Changing an antibody against a CHC2 zinc finger domain-containing protein, one residue at a time

The target is a CHC2 zinc finger domain-containing protein from Bacteroidales, and the sequence shown may be one domain of it.

Target sequence: MMNIEHIKSLSLKDYLANKGYYPVKEYTTYGMYRSPFREESSPSFKVDYRANLWYDFGRGEGGSIIDLVMKLHGCTLSQSIGLLENRVRLALLRRTTLNDR

Starting antibody, heavy chain (HC) then light chain (LC) variable domains, each numbered sequentially from its first residue: VH: EVKLQESGAELVKPGASVKLSCKASGYTFTDYYMDWVKQRPGQGLEWIGNINPKKGETNYNEKFKNKATLTVDTSSSTAYMQLSSLTSDDSAVYYCARVSGRAEDDPPGTLDFWGQGTSVTVSS VL: DIVMTQSQKFMSTSVGDRVSITCKASQNIFYLLSWYQQKPGKSPKPLIYWAKARHTGVPDRFTGSRSGTDFTLTISNVQSEDLADYFCEQIKSKPRTFGAGTKLELK

Modelled complex:
């Protein structure tokens, strides 16, 4: 079982990429995305890679990967942790399966 | 290396105006907001306003909108602040400071590079 | 305007100690808070942005944290060069606003 600090350290950029979200503009330390919460033409959703936090300027809110999962899935804190733990567990199983082959 | 070089100390009389300069080097001047900050002894830091050097757009703290005028000269990579109708309350150190993150992205950003400060003394 | 309150004007410490400097926002700013260090006669130097991210070149002994509208800068293993003024700044809304500062002094 992973602690909350380890879950918060999971890359926002990688999580968003796995969900099909990519930066419209990208720099060394941050990327600008179209918000995963709404349709928009101009990117207003910043992911700071060093802080590993996001901020949605269109909604005036932000958070960690846990907050992102909670908002995207409409779920509780404990449910979001469970979803992120399962994602880590599945990634480890794929690694182990590939190495056994 | 990013550097902000401010103009020298000013000793001025009440009611006069002064124009402070901030010359930027080591980065693309027009890509980043330039902010100005006032510091009086014991009073802490006060944000005056900022300017987008590419667009010339300014935002002022309401407290300073009738005191300060921000301009730029993009050909010389220099930001300016004019202070008008000086009083003893205007005696302070004034900093220029660059906002982290590109101005076109207009996100909240830290003041990541600061000039050395310009001391303005208003004396009767 | 968002008011940033640093209730401790002075803090006394010794080299090697752990010290915590606090800053409270008058409303929700999320983690959009910066910490600055300022030594006498010098301009402010950025330490922490977005409440917890260290600026380039800032030692690991500086850490930032947040609980709601309460923000903390913690300095572990205080060194003599850490004796300075520390300011918080909210960057969520214009005008930018600063705490009044906390001066860290040697006991």
């Amino acid at each position: 079982m992973m602690n909350i600090e380890h879950i918060k350290s999971l890359s926002l950029k990688d999580y968003l990429a796995n969900k099909g979200y990519y930066p419209v503009k990208e720099y060394t330390t941050y990327g600008m995305y179209r918000s995963p919460f709404r349709e928009e033409s101009s990117p207003s959703f910043k992911v700071d890679y060093r802080a590993n936090l996001w901020y949605d300027f269109g909604r005036g809110e932000g958070g960690s990967i846990i907050d992102l999962v909670m908002k995207l899935h409409g779920c509780t804190l404990s449910q979001s942790i469970g979803l992120l733990e399962n994602r880590v567990r599945l990634a480890l199983l794929r690694r182990t399966t590939l190495n056994d082959r | 290396e990013v550097k902000l070089q401010e103009s020298g100390a000013e000793l001025v009389k009440p009611g006069a105006s002064v124009k402070l300069s901030c010359k930027a080097s080591g980065y693309t001047f027009t890509d980043y907001y330039m902010d100005w900050v006032k510091q009086r002894p014991g009073q802490g830091l006060e944000w005056i306003g900022n300017i987008n050097p590419k667009k010339g757009e300014t935002n002022y703290n309401e407290k300073f909108k009738n005191k300060a005028t921000l301009t730029v000269d993009t050909s010389s990579s220099t930001a300016y602040m004019q202070l008008s109708s000086l009083t003893s309350d205007d005696s302070a150190v004034y900093y220029c400071a660059r906002v982290s993150g590109r101005a076109e992205d207009d996100p909240p950003g830290t003041l990541d590079f600061w000039g050395q400060g310009t001391s303005v003394t208003v004396s009767s | 305007d968002i008011v940033m309150t640093q209730s401790q004007k002075f803090m006394s410490t010794s080299v090697g100690d752990r010290v915590s400097i606090t800053c409270k926002a008058s409303q929700n700013i999320f983690y959009l808070l910066s910490w600055y260090q300022q030594k006498p006669g010098k301009s402010p130097k950025p330490l922490i942005y977005w409440a917890k991210a260290r600026h380039t070149g800032v030692p690991d002994r500086f850490t930032g944290s947040r609980s709601g509208t309460d923000f903390t800068l913690t300095i572990s293993n205080v060194q003599s060069e850490d004796l300075a003024d520390y300011f918080c700044e909210q960057i969520k809304s214009k005008p930018r606003t600063f705490g009044a500062g906390t001066k860290l002094e040697l006991k």

The structures and the binding effects described here are all computed, not measured, and any of them could be wrong.

What does the change Gly101 to Asp do in HC? The template here is the starting antibody. Gly101 sits in CDR-H3, where it only grazes the target's Tyr30. The change puts a negatively charged side chain where there was none.

Prediction: this design is expected to be a far weaker binder, and the template stays as it is. The modelling finds no placement on the target that it can trust, so there are no new contacts to read. One possible reason is that this part of the loop has little room for a larger, charged residue.

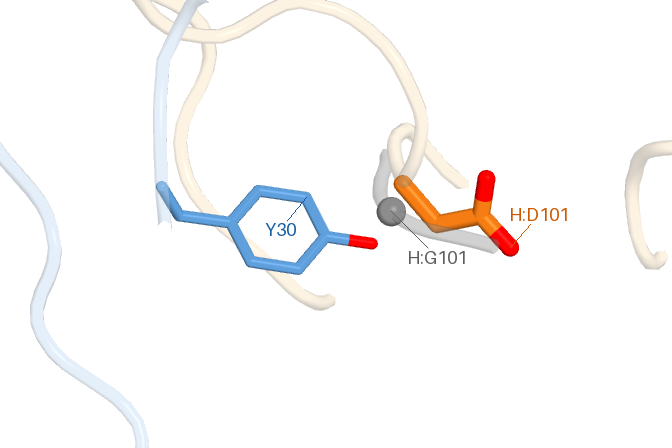
HC Gly101 to Asp near the target's Tyr30, with the old side chain in gray, the new one in orange and the target in blue, the new residue being laid onto the earlier design's pose. Throughout, dashed lines are the polar contacts of just the one model drawn; the text goes by what most predictions agree on, which may be fewer bonds.

What if Tyr31 to Phe is made in LC? Tyr31 is in CDR-L1. Its ring lies against the target's Leu53, Gly62 and Gly63, and its side chain hydrogen-bonds to the backbone of Trp54 and Gly63. The change keeps the ring and removes the hydroxyl.

Prediction: the change is predicted to improve binding, so LC Phe31 joins the template. The two hydrogen bonds go, while the ring keeps its three neighbors and also reaches the target's Tyr55. Elsewhere, HC Asp105 no longer rests against Tyr30. The likely reason is that a fully nonpolar ring suits this largely greasy patch, enough to make up for the lost hydrogen bonds.

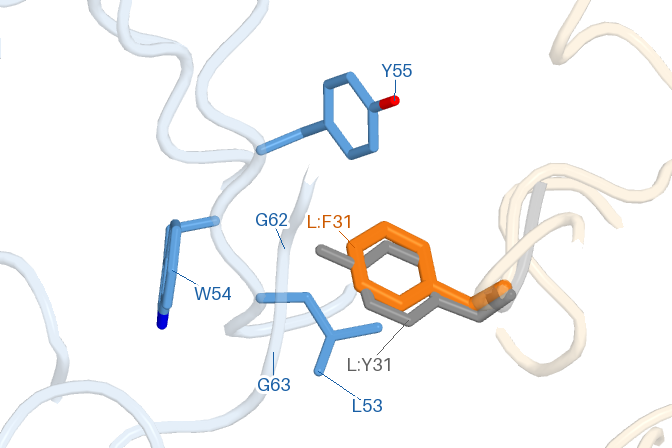
LC Tyr31 to Phe beside the target's Leu53, Trp54, Tyr55, Gly62 and Gly63.

How does the same LC position respond to Phe31 to Thr? In the template, Phe31 lies against the target's Leu53, Tyr55, Gly62 and Gly63. Threonine is much smaller, has no ring and carries a hydroxyl.

Prediction: predicted affinity is far lower, and Phe31 stays. The model can no longer settle the antibody on the target with any confidence. Threonine is probably too small to cover the surface that the aromatic ring covers.

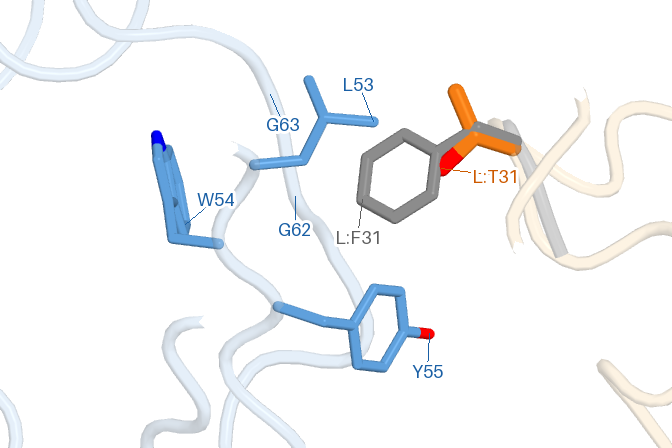
LC Phe31 to Thr, laid onto the earlier design's pose, with the target's Leu53, Trp54, Tyr55, Gly62 and Gly63.

What becomes of the interface with Asp105 to Leu in HC? Asp105, in CDR-H3, forms a salt bridge with the target's Lys25, hydrogen-bonds to Tyr27 and Tyr30, and rests against Met32. Leucine is similar in size but has no charge and cannot make those polar contacts with its side chain.

Prediction: the change is predicted to impair binding severely, and Asp105 is kept. Again no trustworthy placement emerges. A plausible reading is that a greasy side chain gives Lys25 nothing to pair its positive charge with.

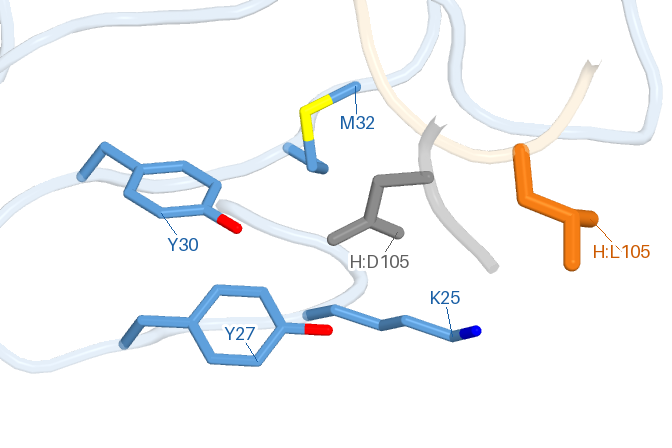
HC Asp105 to Leu, with the target's Lys25, Tyr27, Tyr30 and Met32.

And Asp105 to Trp, at the same HC position? The template is unchanged, so the aspartate still has its salt bridge to Lys25, its hydrogen bonds to Tyr27 and Tyr30, and its contact with Met32. Tryptophan is large and aromatic.

Prediction: this design is expected to be a weaker binder, and the template stands. The new ring lies against Lys25 but makes none of the other contacts, and the neighboring HC Glu104 loses its own salt bridge with Lys25. The loss of both charge pairings to that lysine is the likeliest cause.

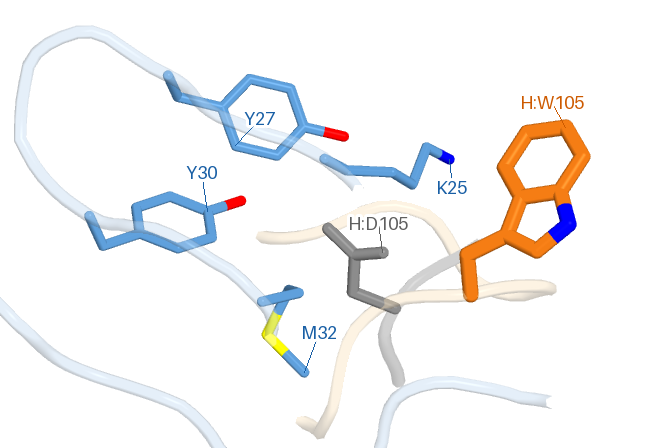
HC Asp105 to Trp, with the target's Lys25, Tyr27, Tyr30 and Met32.

What does Val99 to Gly do in HC? Val99 lies at the start of CDR-H3 and has no steady contact with the target. The change strips its side chain to a single hydrogen and makes the backbone more flexible.

Prediction: the change is expected to enhance affinity, and HC Gly99 joins LC Phe31 in the template. Gly99 does not touch the target either, so the contacts do not explain the gain. An indirect effect on the shape of the loop is possible, but that is a guess.

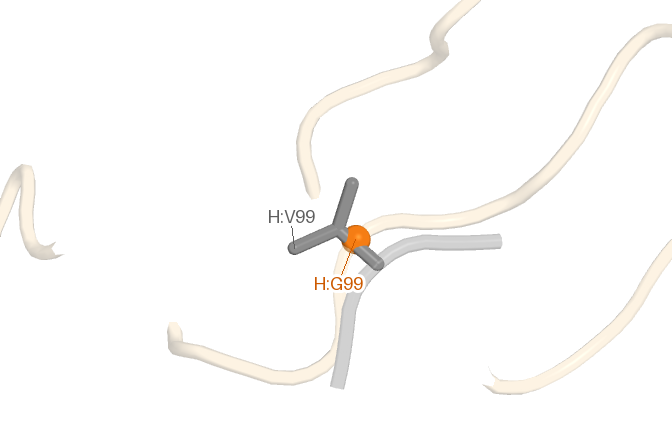
HC Val99 to Gly, where no target residue is close enough to be drawn.

Does Gly101 to Asp in HC behave the same way in the current template? Gly101 still only brushes the target's Tyr30. What differs from the first test is the template, which now carries LC Phe31 and HC Gly99.

Prediction: predicted affinity is about the same as the template's, so the change is not carried forward. This time the antibody is placed with confidence, and Asp101 forms a salt bridge with the target's Lys46. The pairing of opposite charges makes sense, though it brings no predicted gain. The two template changes together separate this result from the earlier one, so neither can be given the credit.

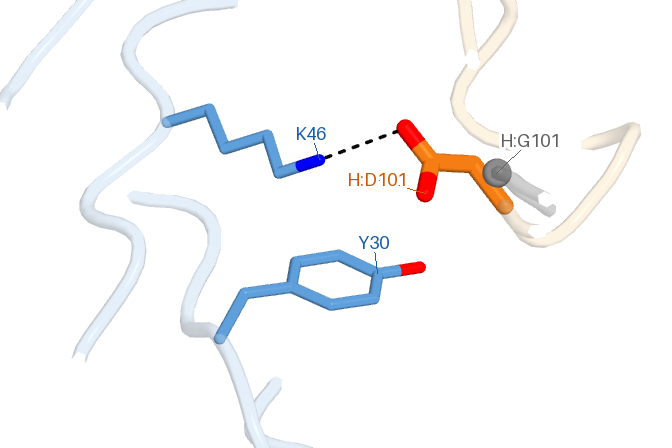
HC Gly101 to Asp in the later template, with the target's Tyr30 and Lys46.

How does HC take Asp105 to Ile? In this template, Asp105 has a salt bridge with the target's Lys25 and a contact with Met32. Isoleucine is greasy and branched, with no charge.

Prediction: predicted affinity decreases, and Asp105 stays. Ile105 rests against Lys25, and the loop around it rearranges. HC Asp106 now contacts and hydrogen-bonds to Tyr30, and HC Pro107 reaches Met32, but HC Arg102 loses its contacts with Tyr27 and Tyr30, and HC Glu104 loses its salt bridge with Lys25. The new contacts apparently do not make up for leaving Lys25 without an acidic partner.

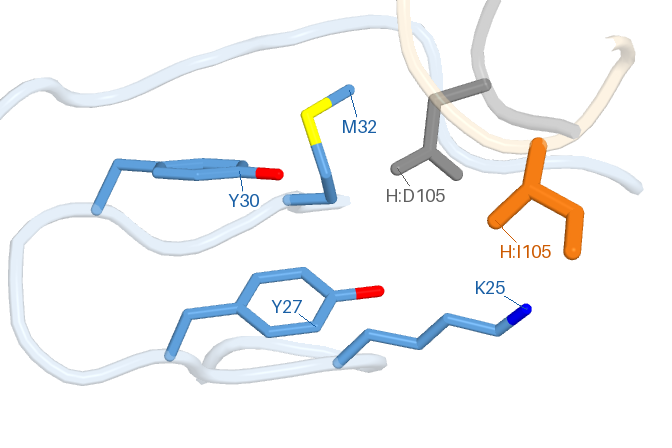
HC Asp105 to Ile, with the target's Lys25, Tyr27, Tyr30 and Met32.

What about His55 to Asn in LC? His55, in CDR-L2, sits at the margin of the interface and makes only slight contact with the target's Arg50. Asparagine is a smaller polar residue without the ring.

Prediction: predicted affinity hardly moves, and the histidine is kept. Asn55 touches Arg50 just as lightly. With so little contact before or after, there is little for the change to gain or lose.

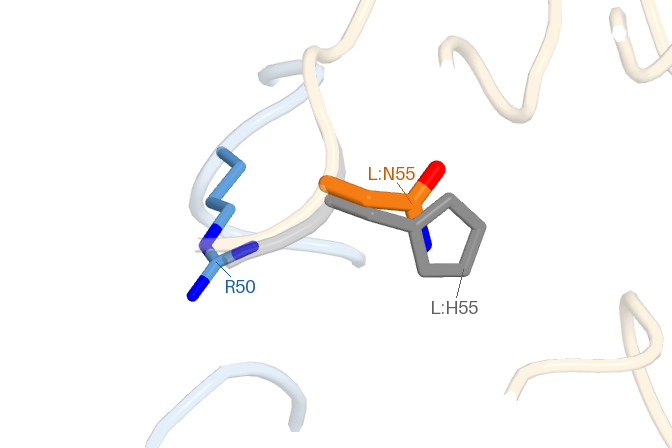
LC His55 to Asn near the target's Arg50.

What follows from Arg102 to Pro in HC? Arg102, in CDR-H3, lies against the target's Tyr27, and its backbone hydrogen-bonds to Tyr30. Proline is shorter, uncharged and rigid.

Prediction: affinity is predicted to be essentially unchanged, and Arg102 remains in the template. Pro102 still covers Tyr27 but loses the backbone hydrogen bond to Tyr30, while HC Asp105 gains a hydrogen bond and packing with Tyr27. The arginine's charge therefore seems dispensable here, provided that something still covers the tyrosine.

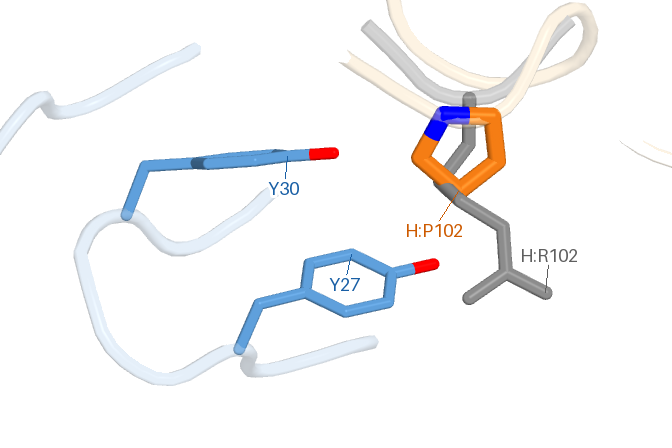
HC Arg102 to Pro, with the target's Tyr27 and Tyr30.

Is there an effect from Met34 to Thr in HC? Met34 belongs to CDR-H1 and has no steady contact with the target. The change swaps a long, greasy side chain for a short, polar one.

Prediction: predicted affinity is level with the template's, and the methionine stays. Thr34 has no steady contact with the target either, which fits the flat result.

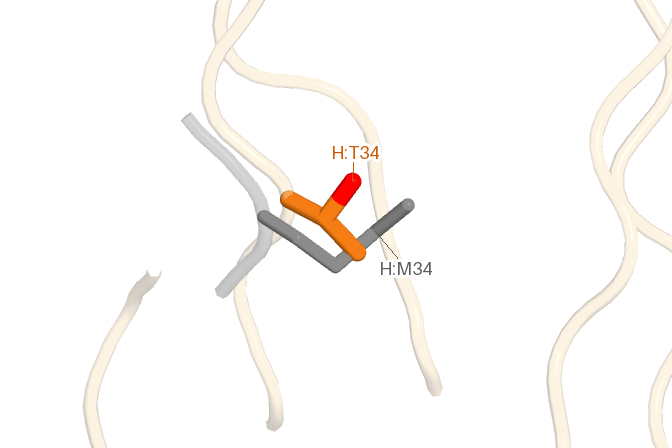
HC Met34 to Thr, where no target residue is close enough to be drawn.

What if HC Asp105 loses its side chain altogether, as Asp105 to Gly? The aspartate's contacts are the salt bridge with the target's Lys25 and the packing against Met32. Glycine can offer neither.

Prediction: this design is expected to bind about as well as the template, which is retained. Gly105 only skims Lys25, and HC Glu104 trades its salt bridge with that lysine for a backbone hydrogen bond. But HC Asp106 now forms a salt bridge with Lys25 and a hydrogen bond to Tyr30. A neighboring acid taking over the pairing with Lys25 is the likely reason so little changes.

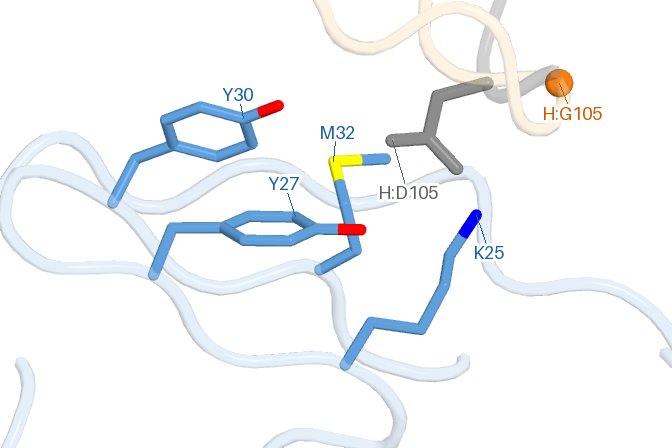
HC Asp105 to Gly, with the target's Lys25, Tyr27, Tyr30 and Met32.

How does LC fare with Phe30 to Val? Phe30, in CDR-L1, lies against the target's Tyr55, Glu61 and Gly62. Valine is also greasy, but smaller and without a ring.

Prediction: no real change in affinity is predicted, and Phe30 is kept. Val30 still meets Tyr55 and Gly62 but not Glu61, and LC Lys92 loses its contact with Tyr55. Keeping a nonpolar side chain against Tyr55 may be enough at this position.

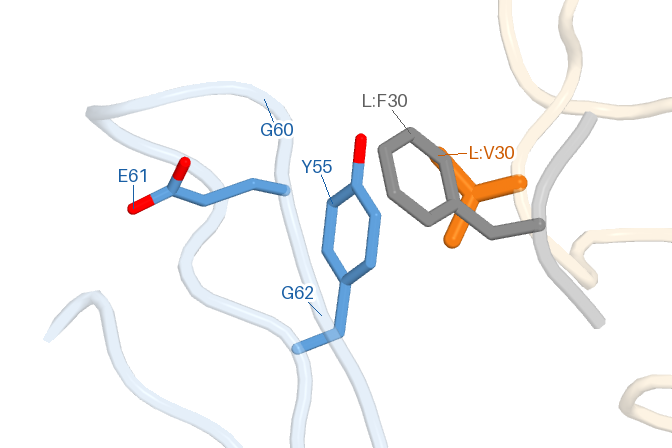
LC Phe30 to Val, with the target's Tyr55, Gly60, Glu61 and Gly62.

What does Arg102 to Gly do in HC? As before, Arg102 lies against the target's Tyr27, and its backbone hydrogen-bonds to Tyr30. Glycine has no side chain and makes the loop more flexible.

Prediction: the change is predicted to reduce affinity drastically, and Arg102 stays. No reliable placement on the target is found. Proline at this position still covered Tyr27, which glycine has no side chain to do, and that may be the difference.

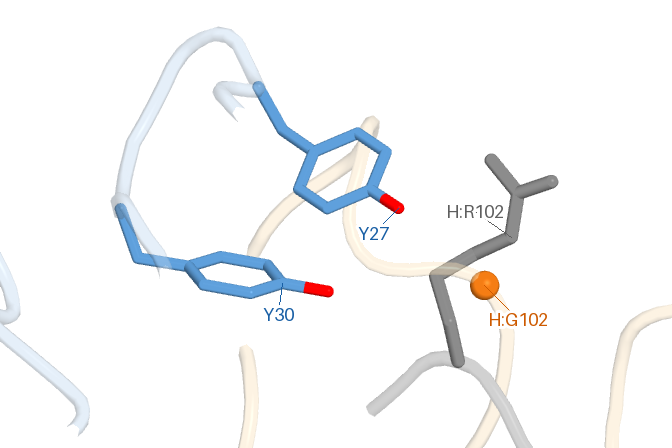
HC Arg102 to Gly, laid onto the earlier design's pose, with the target's Tyr27 and Tyr30.

What happens with Thr56 to Glu in LC? Thr56, in CDR-L2, hydrogen-bonds to the target's Arg50. Glutamate is longer and negatively charged, facing a positively charged partner.

Prediction: predicted affinity stays about where it was, and Thr56 remains. Glu56 does form a salt bridge with Arg50. One polar contact has in effect replaced another with the same residue, which may be why the new charge pair adds nothing visible.

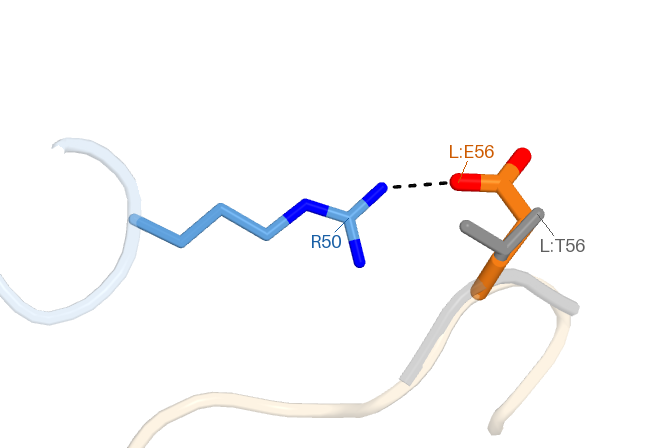
LC Thr56 to Glu, with the target's Arg50.

Can LC do without the methyl group of Ala53, as in Ala53 to Gly? This small CDR-L2 residue sits against the target's Arg50 and Ala51. Glycine removes the side chain and loosens the backbone.

Prediction: the change is predicted to impair binding, and Ala53 is kept. Gly53 keeps only a light touch on Ala51, and LC Tyr49 loses its packing against Arg50. Even one methyl group seems to matter where the two surfaces fit closely.

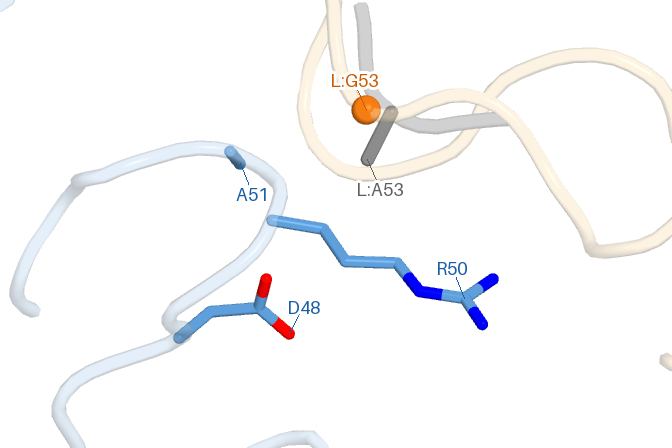
LC Ala53 to Gly, with the target's Asp48, Arg50 and Ala51.

Last, what does Tyr49 to Glu do in LC? Tyr49 is a framework residue next to CDR-L2. It hydrogen-bonds to the target's Asp48 and lies against Asp48 and Arg50. The change replaces a neutral ring with a negative charge.

Prediction: this design is expected to be a much weaker binder, and Tyr49 stays. Glu49 ends up close to Asp48, which carries the same charge. HC Arg102 also loses its backbone hydrogen bond to Tyr30, and LC Thr56 its hydrogen bond to Arg50. Repulsion between the two acids is the likely cause.

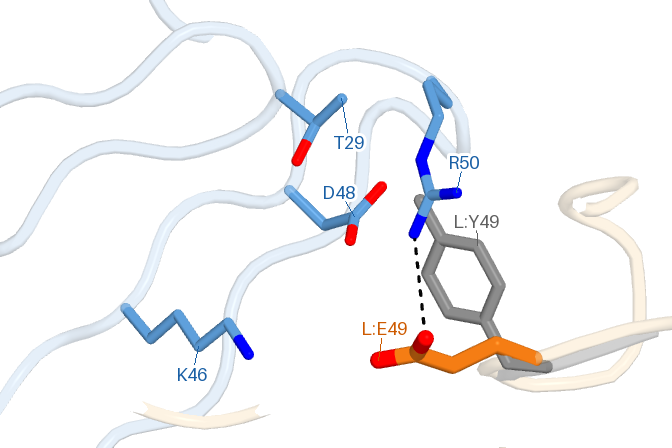
LC Tyr49 to Glu, with the target's Thr29, Lys46, Asp48 and Arg50.

The best design overall is therefore the starting antibody with two changes, LC Tyr31 to Phe and HC Val99 to Gly. It is predicted to bind far more strongly than the start, and its modelled interface is a confident one.

Final antibody, HC then LC: VH: EVKLQESGAELVKPGASVKLSCKASGYTFTDYYMDWVKQRPGQGLEWIGNINPKKGETNYNEKFKNKATLTVDTSSSTAYMQLSSLTSDDSAVYYCARGSGRAEDDPPGTLDFWGQGTSVTVSS VL: DIVMTQSQKFMSTSVGDRVSITCKASQNIFFLLSWYQQKPGKSPKPLIYWAKARHTGVPDRFTGSRSGTDFTLTISNVQSEDLADYFCEQIKSKPRTFGAGTKLELK

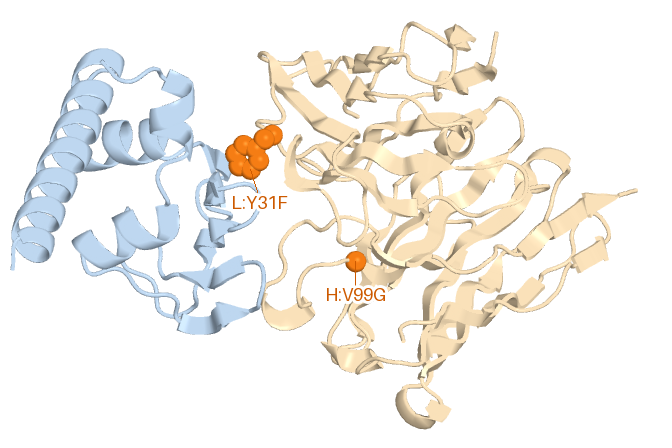
The whole final complex, with the target in pale blue, the antibody in pale orange and the side chains that differ from the start as orange spheres.

What, then, does this target want from a binder? The predictions favor a light chain that covers the patch around the target's Leu53, Tyr55, Gly62 and Gly63 with nonpolar side chains. At LC 31 an aromatic ring looks important: Phe is favored over Tyr, and Thr is strongly disfavored. LC 30 is more forgiving, since Val does about as well as Phe.

Around the target's Asp48, Arg50 and Ala51, the predictions favor a neutral Tyr at LC 49 and warn against an acid facing Asp48. They prefer Ala to Gly at LC 53. At LC 56, either Thr or Glu can partner Arg50. LC Trp50 touches more target residues than any other position in the final model, but it was never varied, so its importance is only implied.

On the heavy chain, the target's Lys25 appears to want an acidic partner from CDR-H3. Asp at HC 105 provides one, and Gly is tolerated there when Asp106 steps in, but Leu, Ile and Trp are all disfavored. HC 102 needs a side chain that covers Tyr27. Arg and Pro both serve, and Gly does not.

Two lessons keep their doubt. Gly at HC 99 is favored without any contact to explain it. Asp at HC 101 looks harmful in the starting antibody and neutral once LC Phe31 and HC Gly99 are both present, so a change rejected in one template may deserve another look in a later one.